Student: How does a minibinder grip a site where greasy side chains lie among charges and exposed backbone? The target is a RidA family protein.

Target sequence: MTHALINPDGLHDPVPFGYSHTAVVPAGTELVLIAGQYGSGPDGAVVSTDFTEQVKQAFFNVGVALAAHGLDLGHVVQLRTYVVNHDVSKLGPIAEAVREGWGANPPTQTLIGVASLAAPDVLFEVEALAARP

Starting binder: NEIEELKEEIKEKKSEIIDLVDPEKKEIIEEIFEEHGDTGDDGNYNEFLRLMMRYSSAVKGDEEGREIVSELFLAFSDLAADMDEAKELEEEQ

Co-folded model of the target and the binder:
Amino acid sequence: MTHALINPDGLHDPVPFGYSHTAVVPAGTELVLIAGQYGSGPDGAVVSTDFTEQVKQAFFNVGVALAAHGLDLGHVVQLRTYVVNHDVSKLGPIAEAVREGWGANPPTQTLIGVASLAAPDVLFEVEALAARP
Amino acid sequence: NEIEELKEEIKEKKSEIIDLVDPEKKEIIEEIFEEHGDTGDDGNYNEFLRLMMRYSSAVKGDEEGREIVSELFLAFSDLAADMDEAKELEEEQ
């Protein structure tokens, strides 16, 4: 891991909720920017109308994008998640996907509720910033 | 019927949430559930999430406690999905 995750004592514990407060990336580290991934299959169509299934596929697609650079999920320092018509019921599937991918060491994350994404059937999108060791 | 089955599922999920917490927090959670009913309610969601944050703060540094908070967070999100569905079904009647 090329970055350090730090959760200051003065802030609440974010890890059970699927994120970390801060990550430091050393100077000179090569950054790999991953464009927003949605729950698409190889043909670009969403794999399911189900929110949870789109979340799982979107995170899988982040992994595919990382692998093209010889990286894996452990190299991600920052996530941004975009949720169409966000409500509390959407938090669990996202937190579960993050726990499956990162365990006790989740990257930083901002969740943003939006009215829509690029196509009407896209319910979830995730972008990532990774650091090459 | 569909809404009756959903309300039974909500009752079961509430019981699961109550069983996960310490005895002294059960009364607080039961009060939240009773005040807001079985359908989607932003007030209920805000109160429960704030309780979760307080619980997380109280168990900070305790790995077993952190796992319990994680389980509660997932369970509540799942319950909220059912409560939102119940609200939609009632509004259609």
């Amino acid at each position: 891991m090329t970055h350090a995750l730090i959760n200051p004592d003065g802030l609440h514990d974010p890890v059970p909720f699927g994120y970390s407060h801060t990550a430091v990336v050393p100077a000179g580290t090569e950054l790999v920017l991953i464009a927003g991934q949605y729950g698409s299959g190889p043909d670009g169509a969403v794999v399911s109308t189900d929110f949870t299934e789109q979340v799982k596929q979107a995170f899988f697609n982040v992994g595919v994008a990382l692998a093209a650079h010889g990286l894996d999920l452990g190299h991600v320092v920052q996530l941004r998640t975009y949720v169409v018509n966000h409500d509390v019921s959407k938090l669990g599937p996202i937190a579960e996907a993050v726990r499956e991918g990162w365990g006790a060491n989740p990257p930083t994350q901002t969740l943003i509720g939006v009215a829509s994404l690029a196509a009407p059937d896209v319910l979830f999108e995730v972008e990532a910033l990774a650091a090459r060791p | 019927n569909e809404i009756e089955e959903l309300k039974e599922e909500i009752k079961e999920k509430k019981s699961e949430i109550i069983d996960l917490v310490d005895p002294e927090k059960k009364e607080i959670i039961e009060e939240i559930f009773e005040e807001h009913g079985d359908t989607g309610d932003d007030g209920n969601y805000n109160e429960f999430l704030r309780l979760m944050m307080r619980y997380s703060s109280a168990v900070k540094g305790d790995e077993e406690g952190r796992e319990i908070v994680s389980e509660l967070f997932l369970a509540f999100s799942d319950l909220a999905a059912d409560m939102d569905e119940a609200k939609e079904l009632e509004e259609e009647q």

Tutor: It has to cover the nonpolar patches without leaving polar groups buried and unpaired. Here, the binder's third and fourth helices face the target's F17, an acidic loop containing D9 and D13, and a helical stretch from V88 to R99. All the structures and outcomes we discuss are computed, and no affinity is measured.

Student: Each mutant is built on the best design so far, the incumbent. Is F76A with A80T predicted to bind more strongly or more weakly?

Tutor: More weakly, so the starting design stays. Both positions, on the binder's fourth helix, rest against the target's V88. Threonine keeps that contact, while alanine no longer reaches. Losing the ring's nonpolar cover is a plausible cause, though the swaps come together.

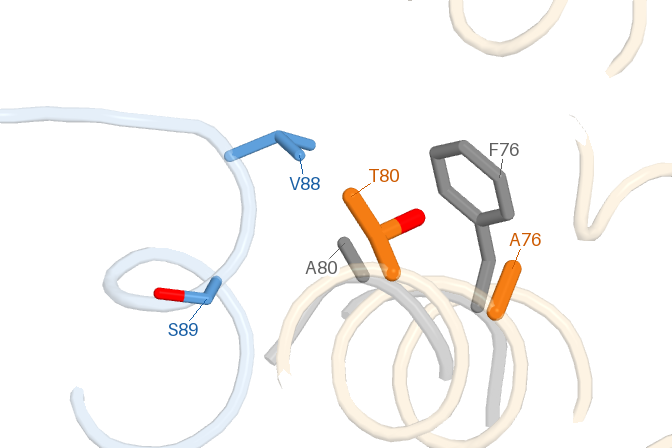
F76A and A80T beside target V88 and S89, with old side chains gray, new ones orange and target residues blue. In every panel, a dashed line is a polar contact in that particular model; the discussion ignores those that don't recur across predictions.

Student: Would E71D be worth keeping?

Tutor: Yes, predicted binding improves, and it joins the incumbent. On the fourth helix, glutamate has no steady partner, whereas aspartate forms a salt bridge with the target's R99. The charge is unchanged, so the shorter side chain probably places it better. The binder's S56 also gains a hydrogen bond to target D13.

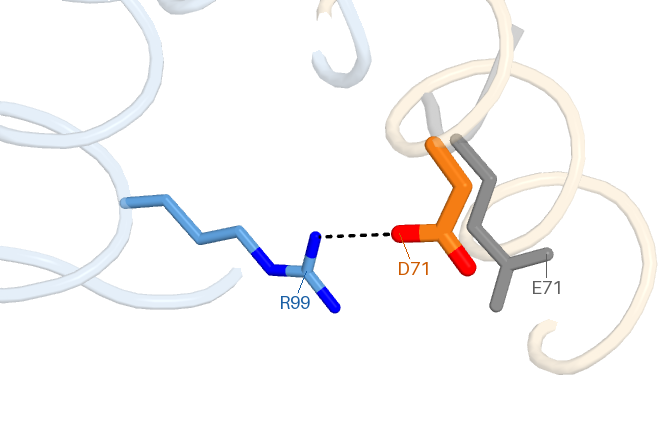
E71D with target R99.

Student: Briefly, S56A plus A80V and binding?

Tutor: They impair it greatly in the prediction. S56, on the third helix, normally hydrogen-bonds to target D13 and lies against F17, while A80 meets target V88. The mutant has no reliable modelled placement, so I cannot describe new contacts or blame either swap.

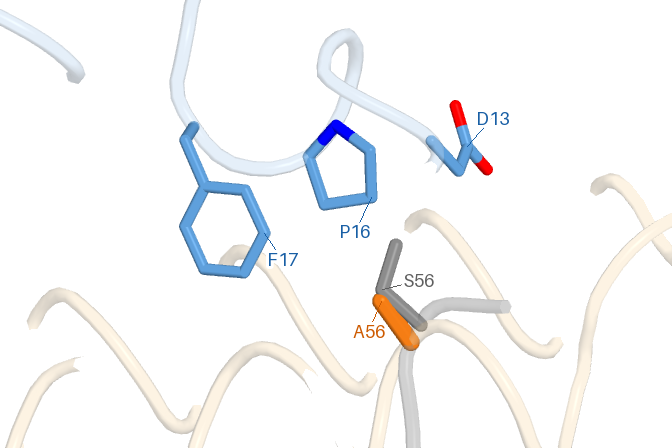
S56A with target D13, P16 and F17.

Student: What happens to binding with S56G and D84S?

Tutor: It likely goes down. Serine at 84, on the fourth helix, removes a negative charge near the target's D87, which ought to help. But glycine at 56 only grazes target D13, giving up the hydrogen bonds and the F17 contact, and may loosen its helix. Fresh contacts from the binder's M53 and K60 apparently don't compensate.

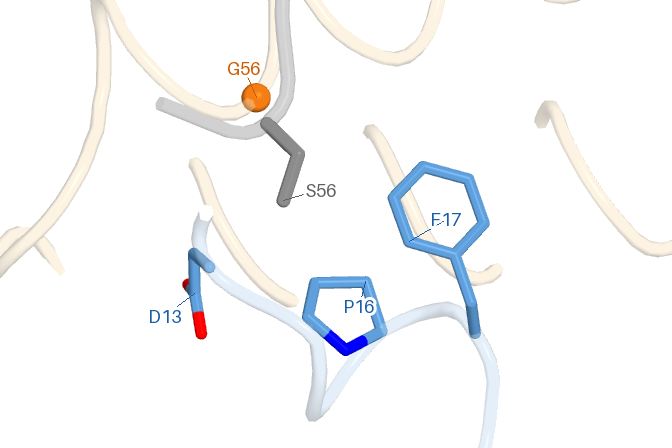
S56G with target D13, P16 and F17.

Student: What would you expect from L49E with R66A?

Tutor: Probably much weaker binding. Position 49, on the third helix, has no lasting target contact either way. R66, on the fourth, pairs its charge with target D13 and lays its long side chain against V15 and P16. Alanine merely brushes D13 and P16, and the binder's S56 loses its hydrogen bonds too. I suspect the missing arginine, although the new glutamate could disturb the binder itself.

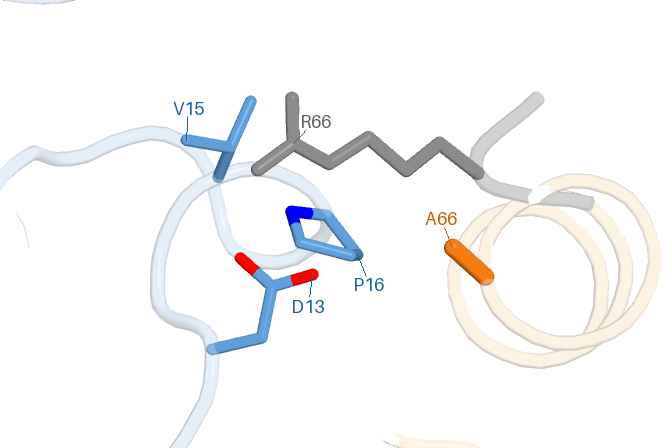
R66A with target D13, V15 and P16.

Student: Claim: the S70A, L74I mutant and the incumbent bind about equally. True or false?

Tutor: False; the mutant is predicted to bind better, and both swaps carry forward. Along the fourth helix, alanine keeps serine's contact with target P16 but drops its hydrogen bond to R99. Isoleucine keeps leucine's contact with target E96 but leaves G92. The binder's S77 now meets target L91, while K60 comes away from D13. A closer nonpolar fit may be responsible, but neither swap can take sole credit.

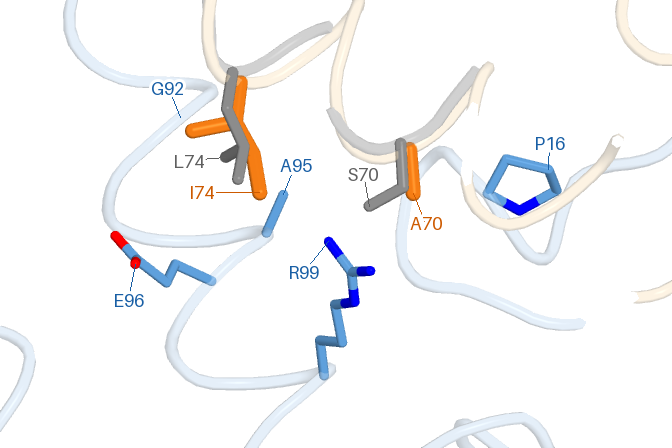
S70A and L74I with target P16, G92, A95, E96 and R99.

Student: Is S56A with K60R a stronger binder than the incumbent, or a weaker one?

Tutor: A weaker one, as modelled. Alanine still touches target F17 but loses the hydrogen bond to the D13 backbone. In the binder's loop, lysine at 60 has a salt bridge with target D9. Arginine trades it for backbone hydrogen bonds to N7, P8 and L11, plus contact with D13. More contacts need not mean a better design.

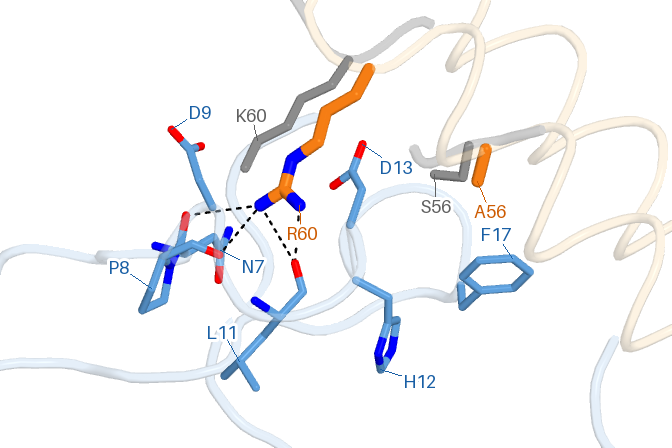
S56A and K60R with target N7, P8, D9, L11, H12, D13 and F17.

Student: Would K60R with A80V be worth adopting?

Tutor: No, predicted binding declines. Arginine makes the same trade. Valine at 80 touches target S89 instead of V88, and the binder's S77 loses its contact with L91. A branched side chain may crowd this end of the helix.

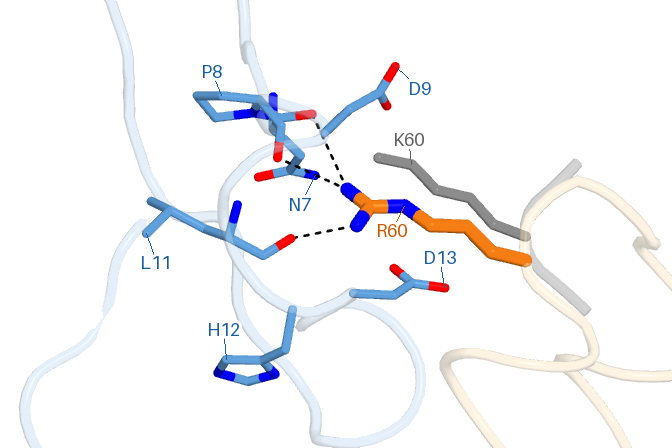
K60R with target N7, P8, D9 and L11 through D13.

Student: And E24D with K60R, in brief?

Tutor: They impair computed binding. Position 24, on the second helix, has no steady target contact with either acid. Arginine again swaps the bridge to target D9 for backbone bonds. That may be a poor exchange, but an indirect effect of E24D remains possible.

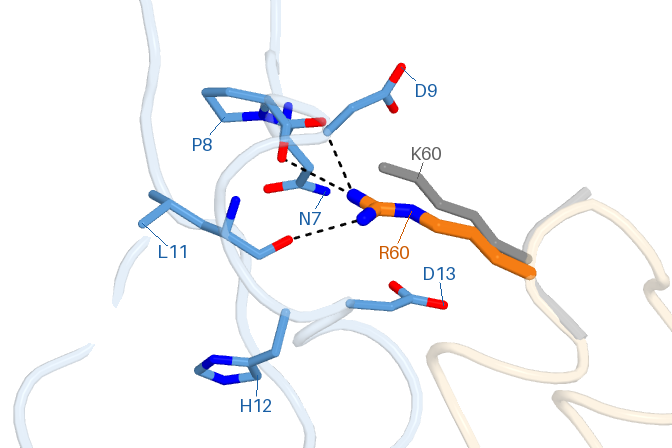
K60R beside the target loop residues N7, P8, D9 and L11 through D13.

Student: Where does binding go with K60I and A70I?

Tutor: Likely far down, and no trustworthy pose emerges. Isoleucine cannot replace lysine's charge pairing with target D9, and it may be too bulky where alanine fits against target P16. Both explanations are inferences from the old contacts.

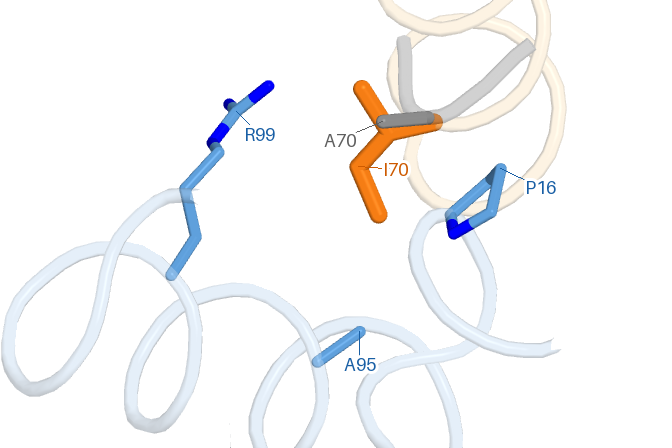
A70I with target P16, A95 and R99.

Student: Tell me what N44L with K60R should do.

Tutor: Probably strengthen binding, so this becomes the incumbent. Arginine now keeps the bridge to target D9 as well as bonding to the N7, P8 and L11 backbone and touching D13. Position 44, on the third helix, has no steady target contact before or after. Leucine might stabilize that helix, but the contacts don't reveal its role, and the gain belongs to the pair.

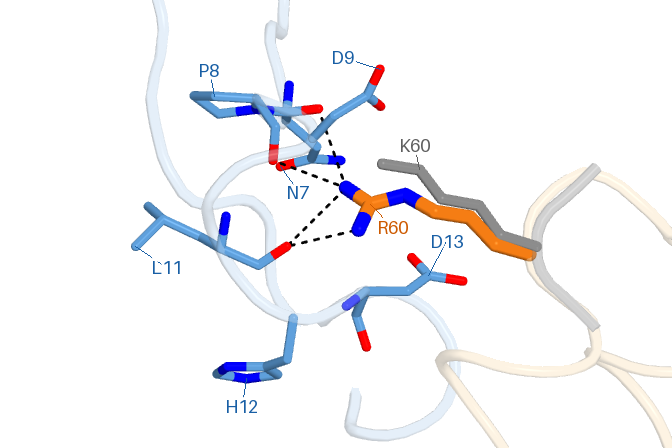
K60R alongside target N7, P8, D9, L11, H12 and D13.

Student: True or false: R60H with I74H binds about as well as the incumbent?

Tutor: False; it is predicted to bind far worse. Histidine at 60, shorter and mostly uncharged, loses hold of the target loop. Histidine at 74 still meets target E96, but the binder's S77 slips from L91. Either the lost loop contacts or a poorly fitting ring could contribute.

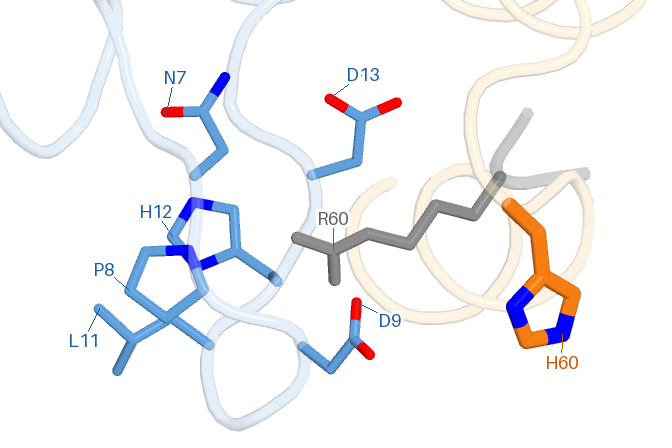
R60H with target N7, P8, D9 and L11 through D13.

Student: Stronger or weaker with I74K and S77K?

Tutor: Much weaker by prediction, with no dependable binding arrangement. In the incumbent, I74 lies against target E96, and S77, on the same helix, sits within hydrogen-bonding reach of the V88, S89 and G92 backbone. Lysine at 74 might seem to suit the acid, but such a close approach probably leaves little room for one at 77.

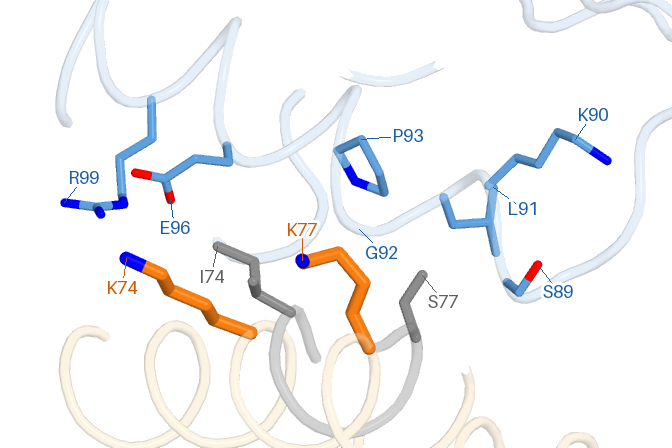
I74K and S77K with target S89 through P93, E96 and R99.

Student: Would S56D with A80R be worth keeping?

Tutor: No, expected binding falls steeply. Aspartate retains the backbone bond to target D13 and the F17 contact, but puts its negative charge beside D13's own. Arginine at 80 touches target V88 and S89; the binder's F76 loses V88, though I74 gains G92. Repulsion and crowding are both plausible.

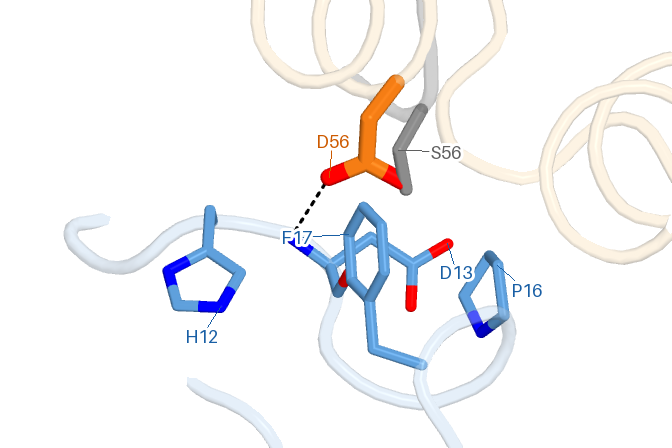
S56D with target H12, D13, P16 and F17.

Student: Briefly, R60Q and binding?

Tutor: No real effect is predicted, and the incumbent keeps arginine. Glutamine has no steady contact with the target, so the D9 bridge and backbone bonds vanish at little cost. Perhaps exposed polar contacts barely outdo those with water. This weakens the case that lost loop contacts explain the histidine mutant, or that arginine explains the gain with N44L.

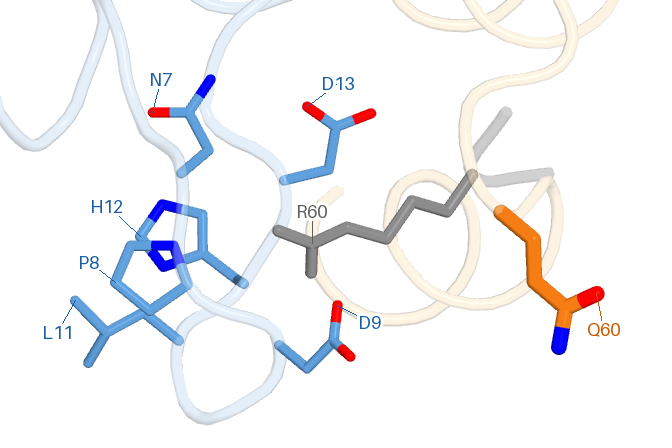
R60Q with target N7, P8, D9 and L11 through D13.

Student: What happens with A70D and S77T?

Tutor: Binding likely goes down. Aspartate stays against target P16 and adds a bridge to R99, and the binder's S56, S57 and I74 gain contacts too. Threonine, however, only presses against target V88, S89, L91 and G92, without serine's backbone hydrogen bonds. That loss, or the cost of stripping water from a charge beside proline, may outweigh the gains.

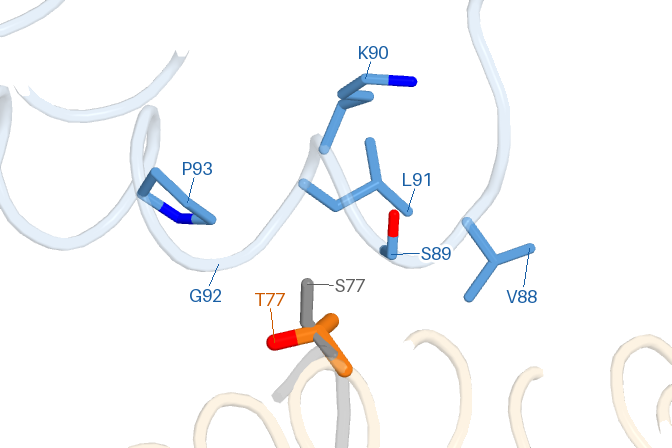
S77T with target V88 through P93.

Student: What do you expect of S57N with L72V?

Tutor: Probably stronger binding, and both swaps are kept. On the third helix, serine hardly reaches target H12. Asparagine lies against it and hydrogen-bonds to the D13 backbone, while the binder's M53 leaves H12 and I74 gains G92. Position 72, on the fourth helix, makes no steady target contact either way. The amide's reach is the more visible explanation, though valine may help indirectly.

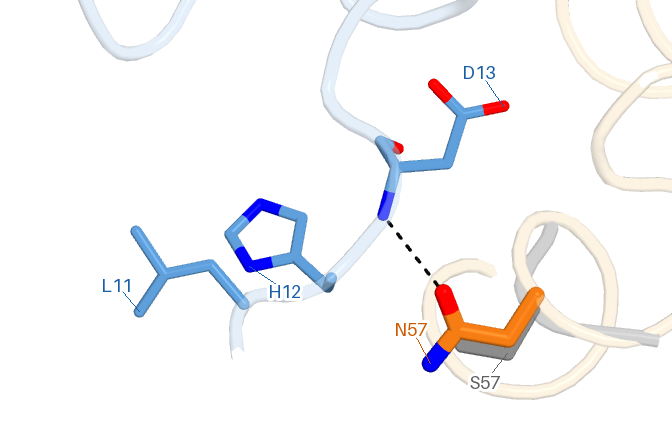
S57N with target L11, H12 and D13.

Student: Claim: M52L with S56A binds about as well as the incumbent. True or false?

Tutor: True, about equally in the prediction, so neither is adopted. Both third-helix positions still touch target F17. Alanine loses the backbone bond to D13, and the binder's R60 loses its bridge to D9. The hydroxyl seems dispensable here, perhaps because the binder's N57 also holds that backbone.

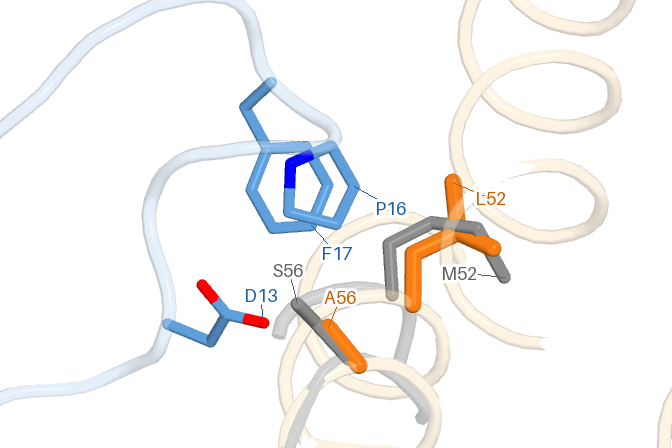
M52L and S56A with target D13, P16 and F17.

Student: Is M52L alone stronger or weaker?

Tutor: Neither; modelled binding is equivalent, and methionine stays. Leucine covers target F17 as methionine does, suggesting that either nonpolar side chain serves. It also implies that leucine isn't masking a large cost of S56A in the previous mutant.

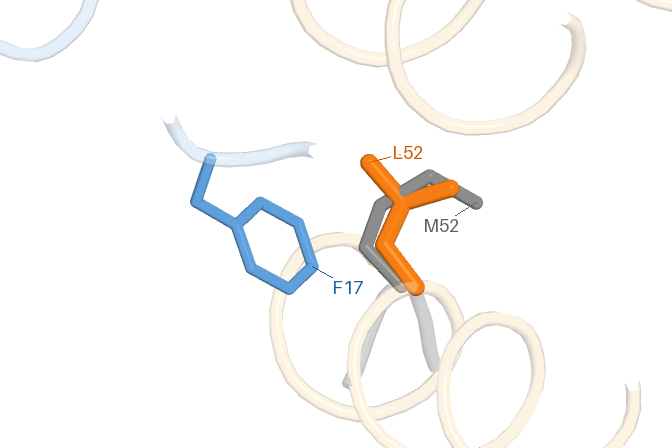
M52L with target F17.

Student: Which design is best overall?

Tutor: The one carrying N44L, S57N, K60R, S70A, E71D, L72V and L74I. It is predicted to bind far better than the start, with a confidently modelled interface.

Final binder: NEIEELKEEIKEKKSEIIDLVDPEKKEIIEEIFEEHGDTGDDGLYNEFLRLMMRYSNAVRGDEEGREIVADVFIAFSDLAADMDEAKELEEEQ

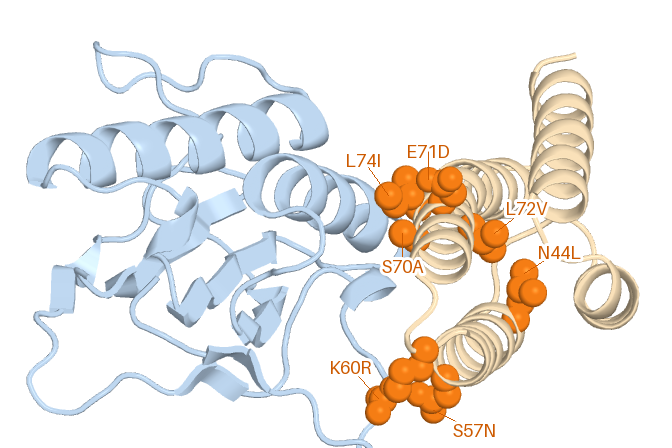
The whole final complex, with the target pale blue, the binder pale orange and side chains that differ from the start as orange spheres.

Student: So what does this target want from a binder?

Tutor: The predictions favor nonpolar cover with polar partners around it, though paired swaps leave many individual roles uncertain. The binder's M52, M53, V69 and F73 surround target F17, with leucine equally acceptable at 52. Binder Y45, F76 and A80 cover target V88, and I74 lies over G92 and E96.

Among the binder's polar positions, they favor aspartate at 71 for target R99, the one gain traced to a single swap, along with arginine at 66 for D13 and asparagine at 57 for H12 and the D13 backbone. Position 60 accepts arginine or glutamine. Close approaches suit small side chains: serine or alanine at 56, alanine at 70 and 80, and serine at 77 against the target's backbone.

They argue against extra bulk at 70, 77 or 80, against trimming away F76 or R66, and against glycine at 56 or an acid there beside the target's D13.